Interviewer: The target is part of pig triokinase/FMN cyclase (TKFC): KQMVRVLERVCTTLLGLEDQLNALDRAAGDGDCGTTHSRAARAIQGWLKESPPPASPAQLLSKLSLLLLEKMGGSSGALYGLFLTAAAQPLKAKTDLAAWSAAMDAGLEAMQKYGKAAPGDRTMLDSLWAAGQELQAWKSPGANLLPVLTKALLENAEAAAEATKNMEAGAGRASYISSARLDQPDPGAVAAAAILRAILE

The starting binder is a nanobody, numbered sequentially along its chain: QLQLVESGGGLVQPGGSLRLSCEASGFTFSDYAMGWYRQAPGKQRELVAYIESEGFTIYADSVKGRFTISRDNAKNTVYLQMNSLRPEDTAIYYCAATGYPSGSSKWYWGKGTPVTVSS

A model of the two together, with the target as the first chain:
């Protein structure tokens, strides 16, 4: 259905970025960010072959969280799992735009509190936070304004991902060379922005 | 070197309880997220429960309401309290750790402790 098409588009996007994300990751990391995201994409594809995804957004995010904790692994899998589990909570009762804004805020708060990162630290949080700020600013747009919100949200997330090239490392593997700018964007932030685009296009 | 040592497994009748412990060493325990995973014969390893450094928890659907994960940062130990045990809970239970966000991209695993639920 439409949810299956969205999830497949996310998976195709991540698989297509594998080499690029690995190359970006070599600047300050293990060179495996693309491989790690491809592992997540393949796990999701395998899951979709076995069963349809839950219709409830809260159940969907919770299932994806468990799947990534099981199959993606590492700190990236744990961060996505944390975000998705927290984001699922506000979506249990309502799924309007305000509930999705609350879901984004809950996920971001969990990543900051438990992931020990903040905006500006050169992580996937930078892209997600920028998207969350835009969504919060637009809480109740009319239906004819949703395309404008979508465009602004994606542009903010993508600009924030690019801006990480000018940041010193505050968390993760890049923190070992935090006294120098890397002049390349953070691969986690790039991946997060690409996921958002795949979802919203 | 990072080490995780599980204990508390054994044989228990259906409906019984067990408490698993995992003692960690070789890293700053309060900086790590911890989890319990299990692997039944012939099956893939699966998540049971996960706990963040500051106490946020995630549980697999099959164990919600029966299992409780907890941690004691002063003792570098994570626990899994397993109540209302069923034969399908039979597995080798593994302790796992991963660091945020300055940690490795991989999970670190203990050797496992076997749990058998049988009459």
């Amino acid at each position: 259905k439409q949810m299956v098409r969205v999830l497949e588009r996310v998976c195709t996007t991540l698989l297509g970025l594998e080499d690029q994300l690995n190359a970006l990751d070599r600047a300050a990391g293990d060179g495996d960010c693309g491989t790690t995201h491809s592992r997540a994409a393949r796990a999701i594809q395998g899951w979709l072959k076995e069963s349809p995804p839950p219709a409830s957004p809260a159940q969907l995010l919770s299932k994806l969280s468990l799947l990534l904790l099981e199959k993606m692994g590492g700190s990236s899998g744990a961060l996505y799992g944390l975000f998705l589990t927290a984001a699922a909570q506000p979506l249990k009762a309502k799924t309007d735009l305000a509930a999705w804004s609350a879901a984004m805020d809950a996920g971001l708060e969990a990543m900051q509190k438990y992931g020990k990162a903040a905006p500006g630290d050169r992580t996937m949080l930078d892209s997600l936070w920028a998207a969350g700020q835009e969504l919060q600013a637009w809480k109740s747009p009319g239906a004819n304004l949703l395309p404008v919100l979508t465009k602004a949200l994606l542009e903010n997330a993508e600009a924030a991902a690019e801006a990480t090239k000018n940041m010193e490392a505050g968390a993760g593997r890049a923190s070992y060379i935090s006294s120098a700018r890397l002049d390349q964007p953070d691969p986690g932030a790039v991946a997060a922005a690409a996921i958002l685009r795949a979802i919203l296009e | 070197q990072l080490q995780l040592v599980e204990s508390g497994g054994g044989l228990v009748q259906p409906g019984g309880s067990l408490r698993l412990s995992c003692e960690a060493s070789g890293f700053t325990f309060s900086d790590y997220a911890m989890g319990w995973y299990r692997q039944a014969p012939g099956k893939q390893r699966e998540l049971v429960a996960y706990i963040e450094s500051e106490g946020f928890t995630i549980y697999a659907d099959s164990v919600k309401g029966r299992f409780t994960i907890s941690r004691d940062n002063a003792k570098n130990t994570v626990y899994l309290q397993m109540n209302s045990l069923r034969p399908e809970d039979t597995a080798i239970y593994y302790c796992a750790a991963t660091g945020y966000p300055s940690g490795s991209s991989k999970w670190y695993w203990g050797k496992g402790t076997p749990v058998t639920v049988s009459s």

Where do they meet?

Designer: The binder's CDR2 and nearby framework cover a helical surface including target Leu69, Ala78, Leu82 and Tyr114. CDR3 reaches target loops around Asp32, Gly73 and Gly172, while binder Asp31 forms a salt bridge with target Lys116. All structures and binding changes here are computed, not measured.

Interviewer: The first round changes binder glutamate 54 to tryptophan and proline 101 to glutamate. Is that variant worse at binding?

Designer: Yes, it is predicted to be far worse. Originally, Glu54 rests against target Tyr114, while Pro101 meets target Lys116 and shares a backbone hydrogen bond with Gly172. The variant has no reliable placement, and neither mutation can be blamed alone.

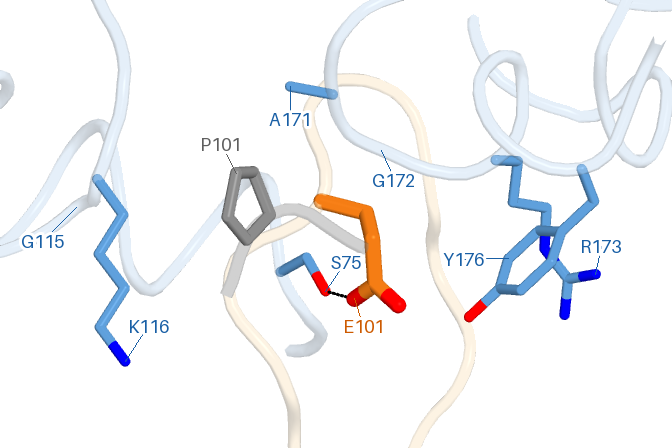
Proline 101 to glutamate near target Lys116 and Gly172, with the old side chain gray, the new orange and target residues blue. These views use one predicted model apiece and draw its polar contacts as dashes; the description keeps to bonds found in a majority of the models.

Interviewer: Would you expect tyrosine 50 to isoleucine to loosen the binder's hold?

Designer: Yes, the predicted hold loosens greatly. This CDR2 tyrosine lies against target Leu69 and Ala78. A short, branched side chain may fit there poorly, but the new complex is too uncertain to tell.

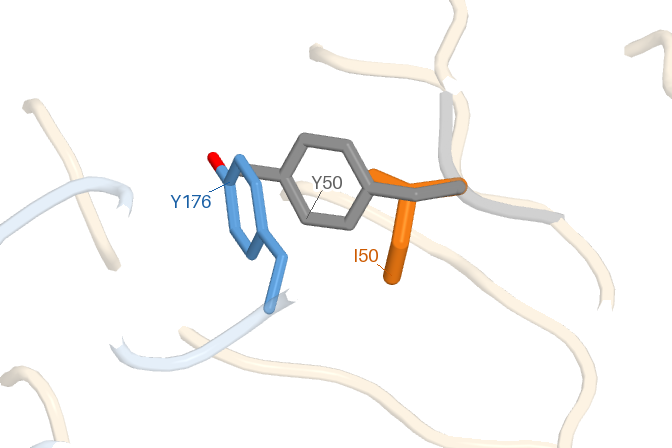
Tyrosine 50 to isoleucine, with the old binder overlaid on the new pose and target Tyr176 drawn.

Interviewer: Is tyrosine 50 to methionine, with proline 101 to asparagine, favourable or unfavourable?

Designer: Neither; the prediction looks neutral. Met50 keeps target Leu69 but loses Ala78. Asn101 touches target Ala171 and Ser175 and hydrogen-bonds to the Gly172 backbone, while binder Glu54 gains a salt bridge to target Lys116. Gains may offset losses, and the starting design remains the current lead.

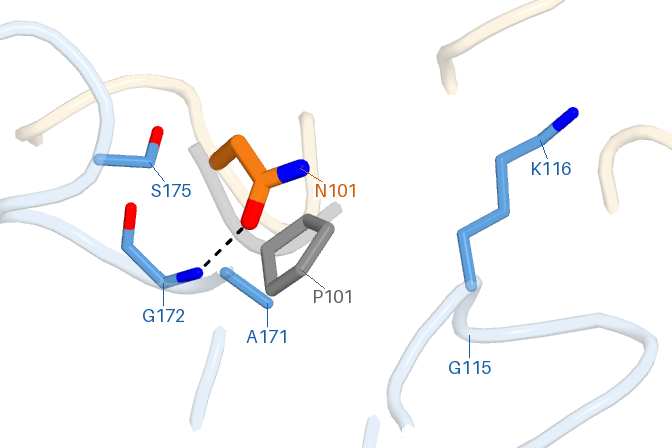
Proline 101 to asparagine, near target Ala171, Gly172 and Ser175.

Interviewer: What is your best estimate for tyrosine 50 to phenylalanine plus phenylalanine 56 to tyrosine?

Designer: They strengthen binding, by this estimate, and both carry forward. Phe50 keeps target Leu69 and Ala78 and adds Leu82, while Tyr56 retains target Leu82 and Thr85 but loses Tyr114. A ring without a hydroxyl may suit the nonpolar patch facing position 50, though neither mutation is tested alone.

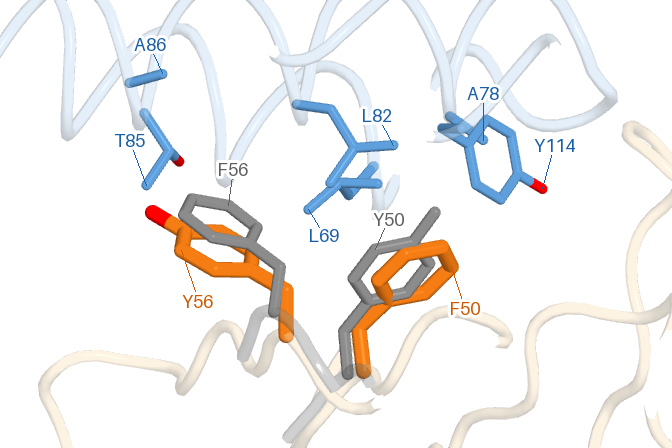
Tyrosine 50 to phenylalanine and phenylalanine 56 to tyrosine, with target Leu69, Ala78, Leu82 and Thr85.

Interviewer: Is proline 101 to tyrosine an improvement or a regression over the current lead?

Designer: Neither; it is predicted to perform on par, so proline stays. In this lead, Pro101 has no consistent partner. Tyr101 bonds to target Ser75 through its backbone, which needs no ring. CDR3 gains other hydrogen bonds, but binder Tyr56 and Ile58 lose target Leu82, perhaps cancelling the benefit.

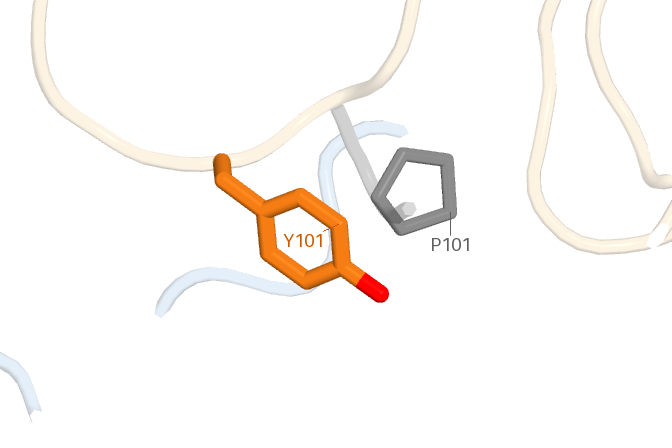
Proline 101 to tyrosine, with the old binder overlaid on the new pose and no target residue near enough to draw.

Interviewer: Does tryptophan 107 to glutamate make binding worse?

Designer: Yes, predicted binding is worse. The CDR3 tryptophan lies against target Gly73 and Gly74, which glutamate only grazes. The binder shifts, and its framework residues Tyr37 and Gln44 lose hydrogen bonds to target Leu69 and Lys71, which may explain the decline.

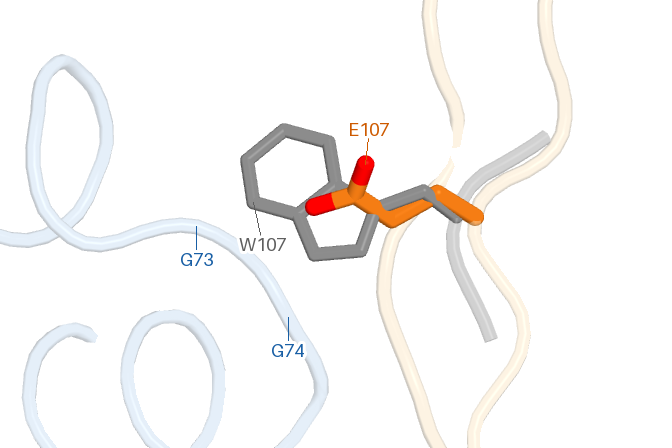
Tryptophan 107 to glutamate beside target Gly73 and Gly74, with the old binder overlaid on the new pose.

Interviewer: Would alanine 33 to aspartate loosen the hold?

Designer: Yes, the modelled hold loosens sharply. In the current lead, this CDR1 alanine sits against target Tyr114. A larger, charged group is plausibly unwelcome beside that ring, but no dependable pose emerges to confirm it.

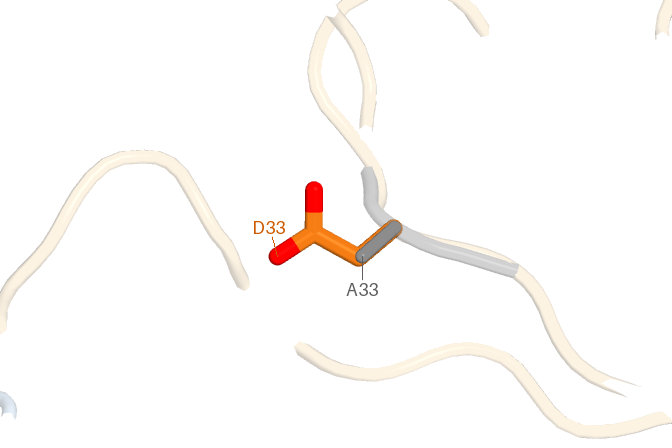
Alanine 33 to aspartate, with the old binder overlaid on the new pose and no target residue near enough to draw.

Interviewer: State whether tryptophan 107 to aspartate is favourable or unfavourable.

Designer: Favourable, in the prediction, and it joins the current lead. Asp107 keeps contact with target Gly73 and hydrogen-bonds to the Gly74 backbone. Binder Ser53 also gains a bond to target Lys116, and binder Glu46 no longer sits near the like-charged target Glu70. Since glutamate carries the same charge, aspartate's shorter reach probably makes the difference.

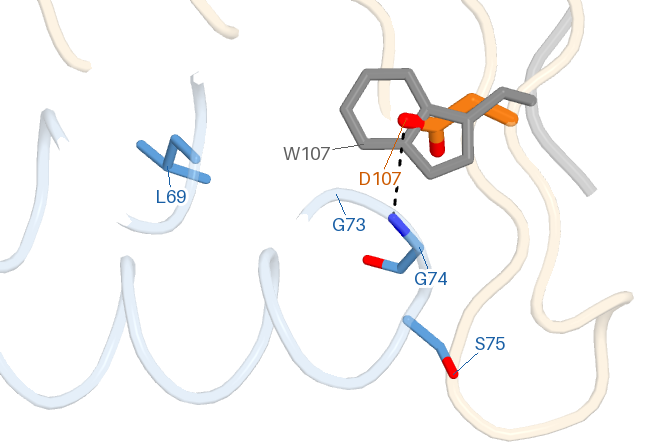
Tryptophan 107 to aspartate, near target Gly73, Gly74 and Ser75.

Interviewer: Does proline 101 to aspartate strengthen, weaken or preserve binding?

Designer: It weakens it greatly, by this estimate. Proline only brushes target Gly115, Lys116 and Ala117, whereas aspartate makes hydrogen bonds with target Ser75 and Arg173. Elsewhere, binder Ser53 loses its bond and the like-charge pairing returns. These contacts hardly explain so large a drop; stripping water from the new charge may contribute.

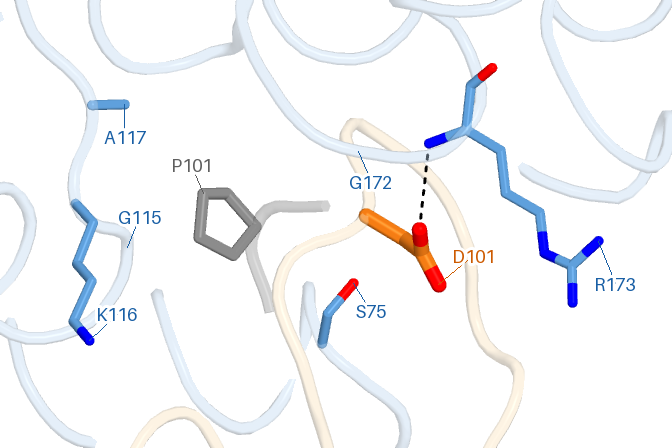
Proline 101 to aspartate, with target Ser75, Lys116 and Arg173.

Interviewer: Is lysine 106 to arginine an improvement or a regression?

Designer: Neither; predicted binding is on par, and lysine stays. It scarcely reaches target Asp32, and arginine finds no lasting partner, so this CDR3 side chain seems to contribute little.

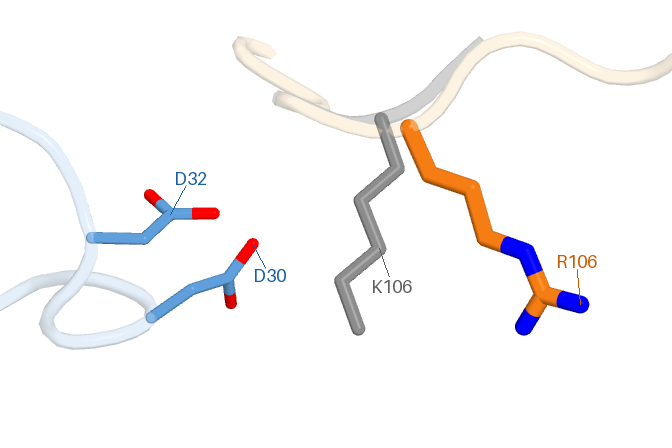
Lysine 106 to arginine, with target Asp30 and Asp32.

Interviewer: Is the glutamate 52 to tyrosine variant worse than the current lead?

Designer: No, it is predicted to be far better, and it becomes the current lead. Glu52 in CDR2 leans on target Tyr114. Tyr52 instead nestles against target Ala78 and Leu82 and hydrogen-bonds to their backbone, while binder Gly99 gains a backbone bond to target Ser75. Tyrosine probably suits this helix because its uncharged ring covers nonpolar surface while its hydroxyl reaches the main chain.

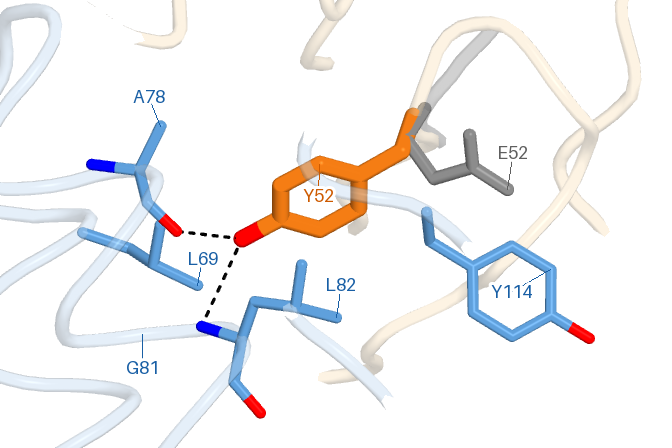
Glutamate 52 to tyrosine, with target Ala78, Leu82 and Tyr114.

Interviewer: Would you expect serine 102 to threonine to loosen the hold?

Designer: No, the expected hold is about the same, so serine stays. Both bond to the backbone of target Ala171, suggesting that their shared hydroxyl is what matters. Threonine adds contact with target Thr123 and backbone bonds to Ser75 and Arg173, without evident benefit.

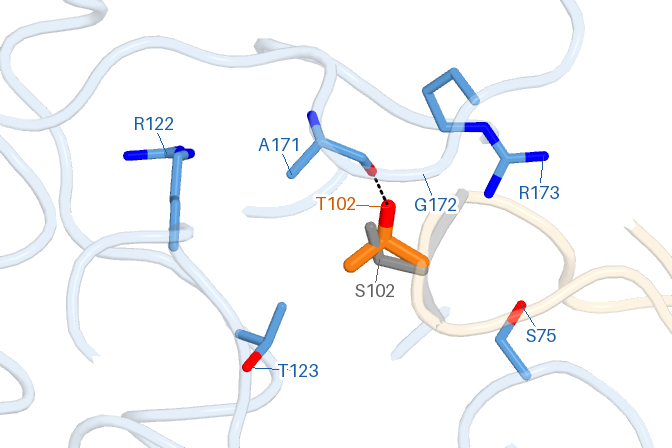
Serine 102 to threonine, near target Ser75, Thr123, Ala171 and Arg173.

Interviewer: This round pairs serine 30 to glutamine with serine 53 to tryptophan. Favourable or unfavourable?

Designer: Unfavourable, as modelled. Ser30's backbone bonds to target Lys116, which Gln30 merely skims. Trp53 presses against target Gly115 and Lys116, while binder Asp31 loses its salt bridge and binder Tyr100 its bond to the target Tyr114 backbone. The bulky ring may disrupt this polar network, but the two mutations' effects cannot be separated.

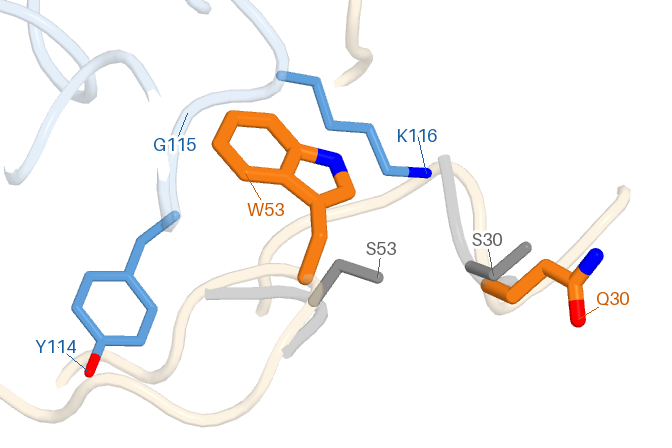
Serine 30 to glutamine and serine 53 to tryptophan, with target Tyr114, Gly115 and Lys116.

Interviewer: Could you estimate what threonine 98 to tyrosine does to binding?

Designer: It weakens it slightly, by this estimate. Thr98 touches target Gly74, and tyrosine extends to Gly73 too. However, binder Gly99 and Ser104 lose their backbone bonds to target Ser75, so accommodating the ring may disturb CDR3.

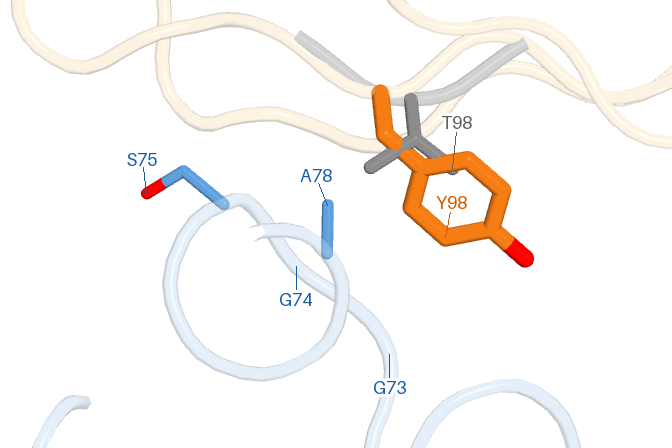
Threonine 98 to tyrosine, near target Gly73, Gly74 and Ser75.

Interviewer: Which design ranks best overall?

Designer: The one carrying Phe50, Tyr52, Tyr56 and Asp107, which has a confidently modelled interface and is predicted to bind far better than the start: QLQLVESGGGLVQPGGSLRLSCEASGFTFSDYAMGWYRQAPGKQRELVAFIYSEGYTIYADSVKGRFTISRDNAKNTVYLQMNSLRPEDTAIYYCAATGYPSGSSKDYWGKGTPVTVSS

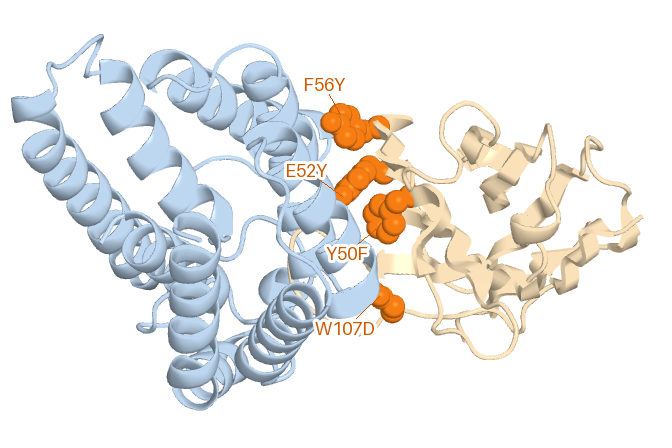
The whole final complex, with the target pale blue, the binder pale orange and side chains differing from the start as orange spheres.

Interviewer: What does this target want from a binder?

Designer: The predictions favour aromatic CDR2 residues over target Leu69, Ala78, Leu82 and Thr85: above all Tyr52, with Phe50 and Tyr56 supported as a pair. Beside them, binder Tyr37, Gln44 and Leu47 hold the target stretch from Leu69 to Lys71.

At the target's loops, they favour short polar side chains. Binder Asp107 bonds to target Gly74, binder Asp31 pairs with target Lys116, and CDR3 serines reach target Asp30, Asp32 and Ala171.

They argue against aspartate at binder positions 33 and 101, isoleucine at 50 and glutamate at 107, and more tentatively against bulk at 98 or near target Lys116. Extra contacts seem to offer little when they displace existing hydrogen bonds.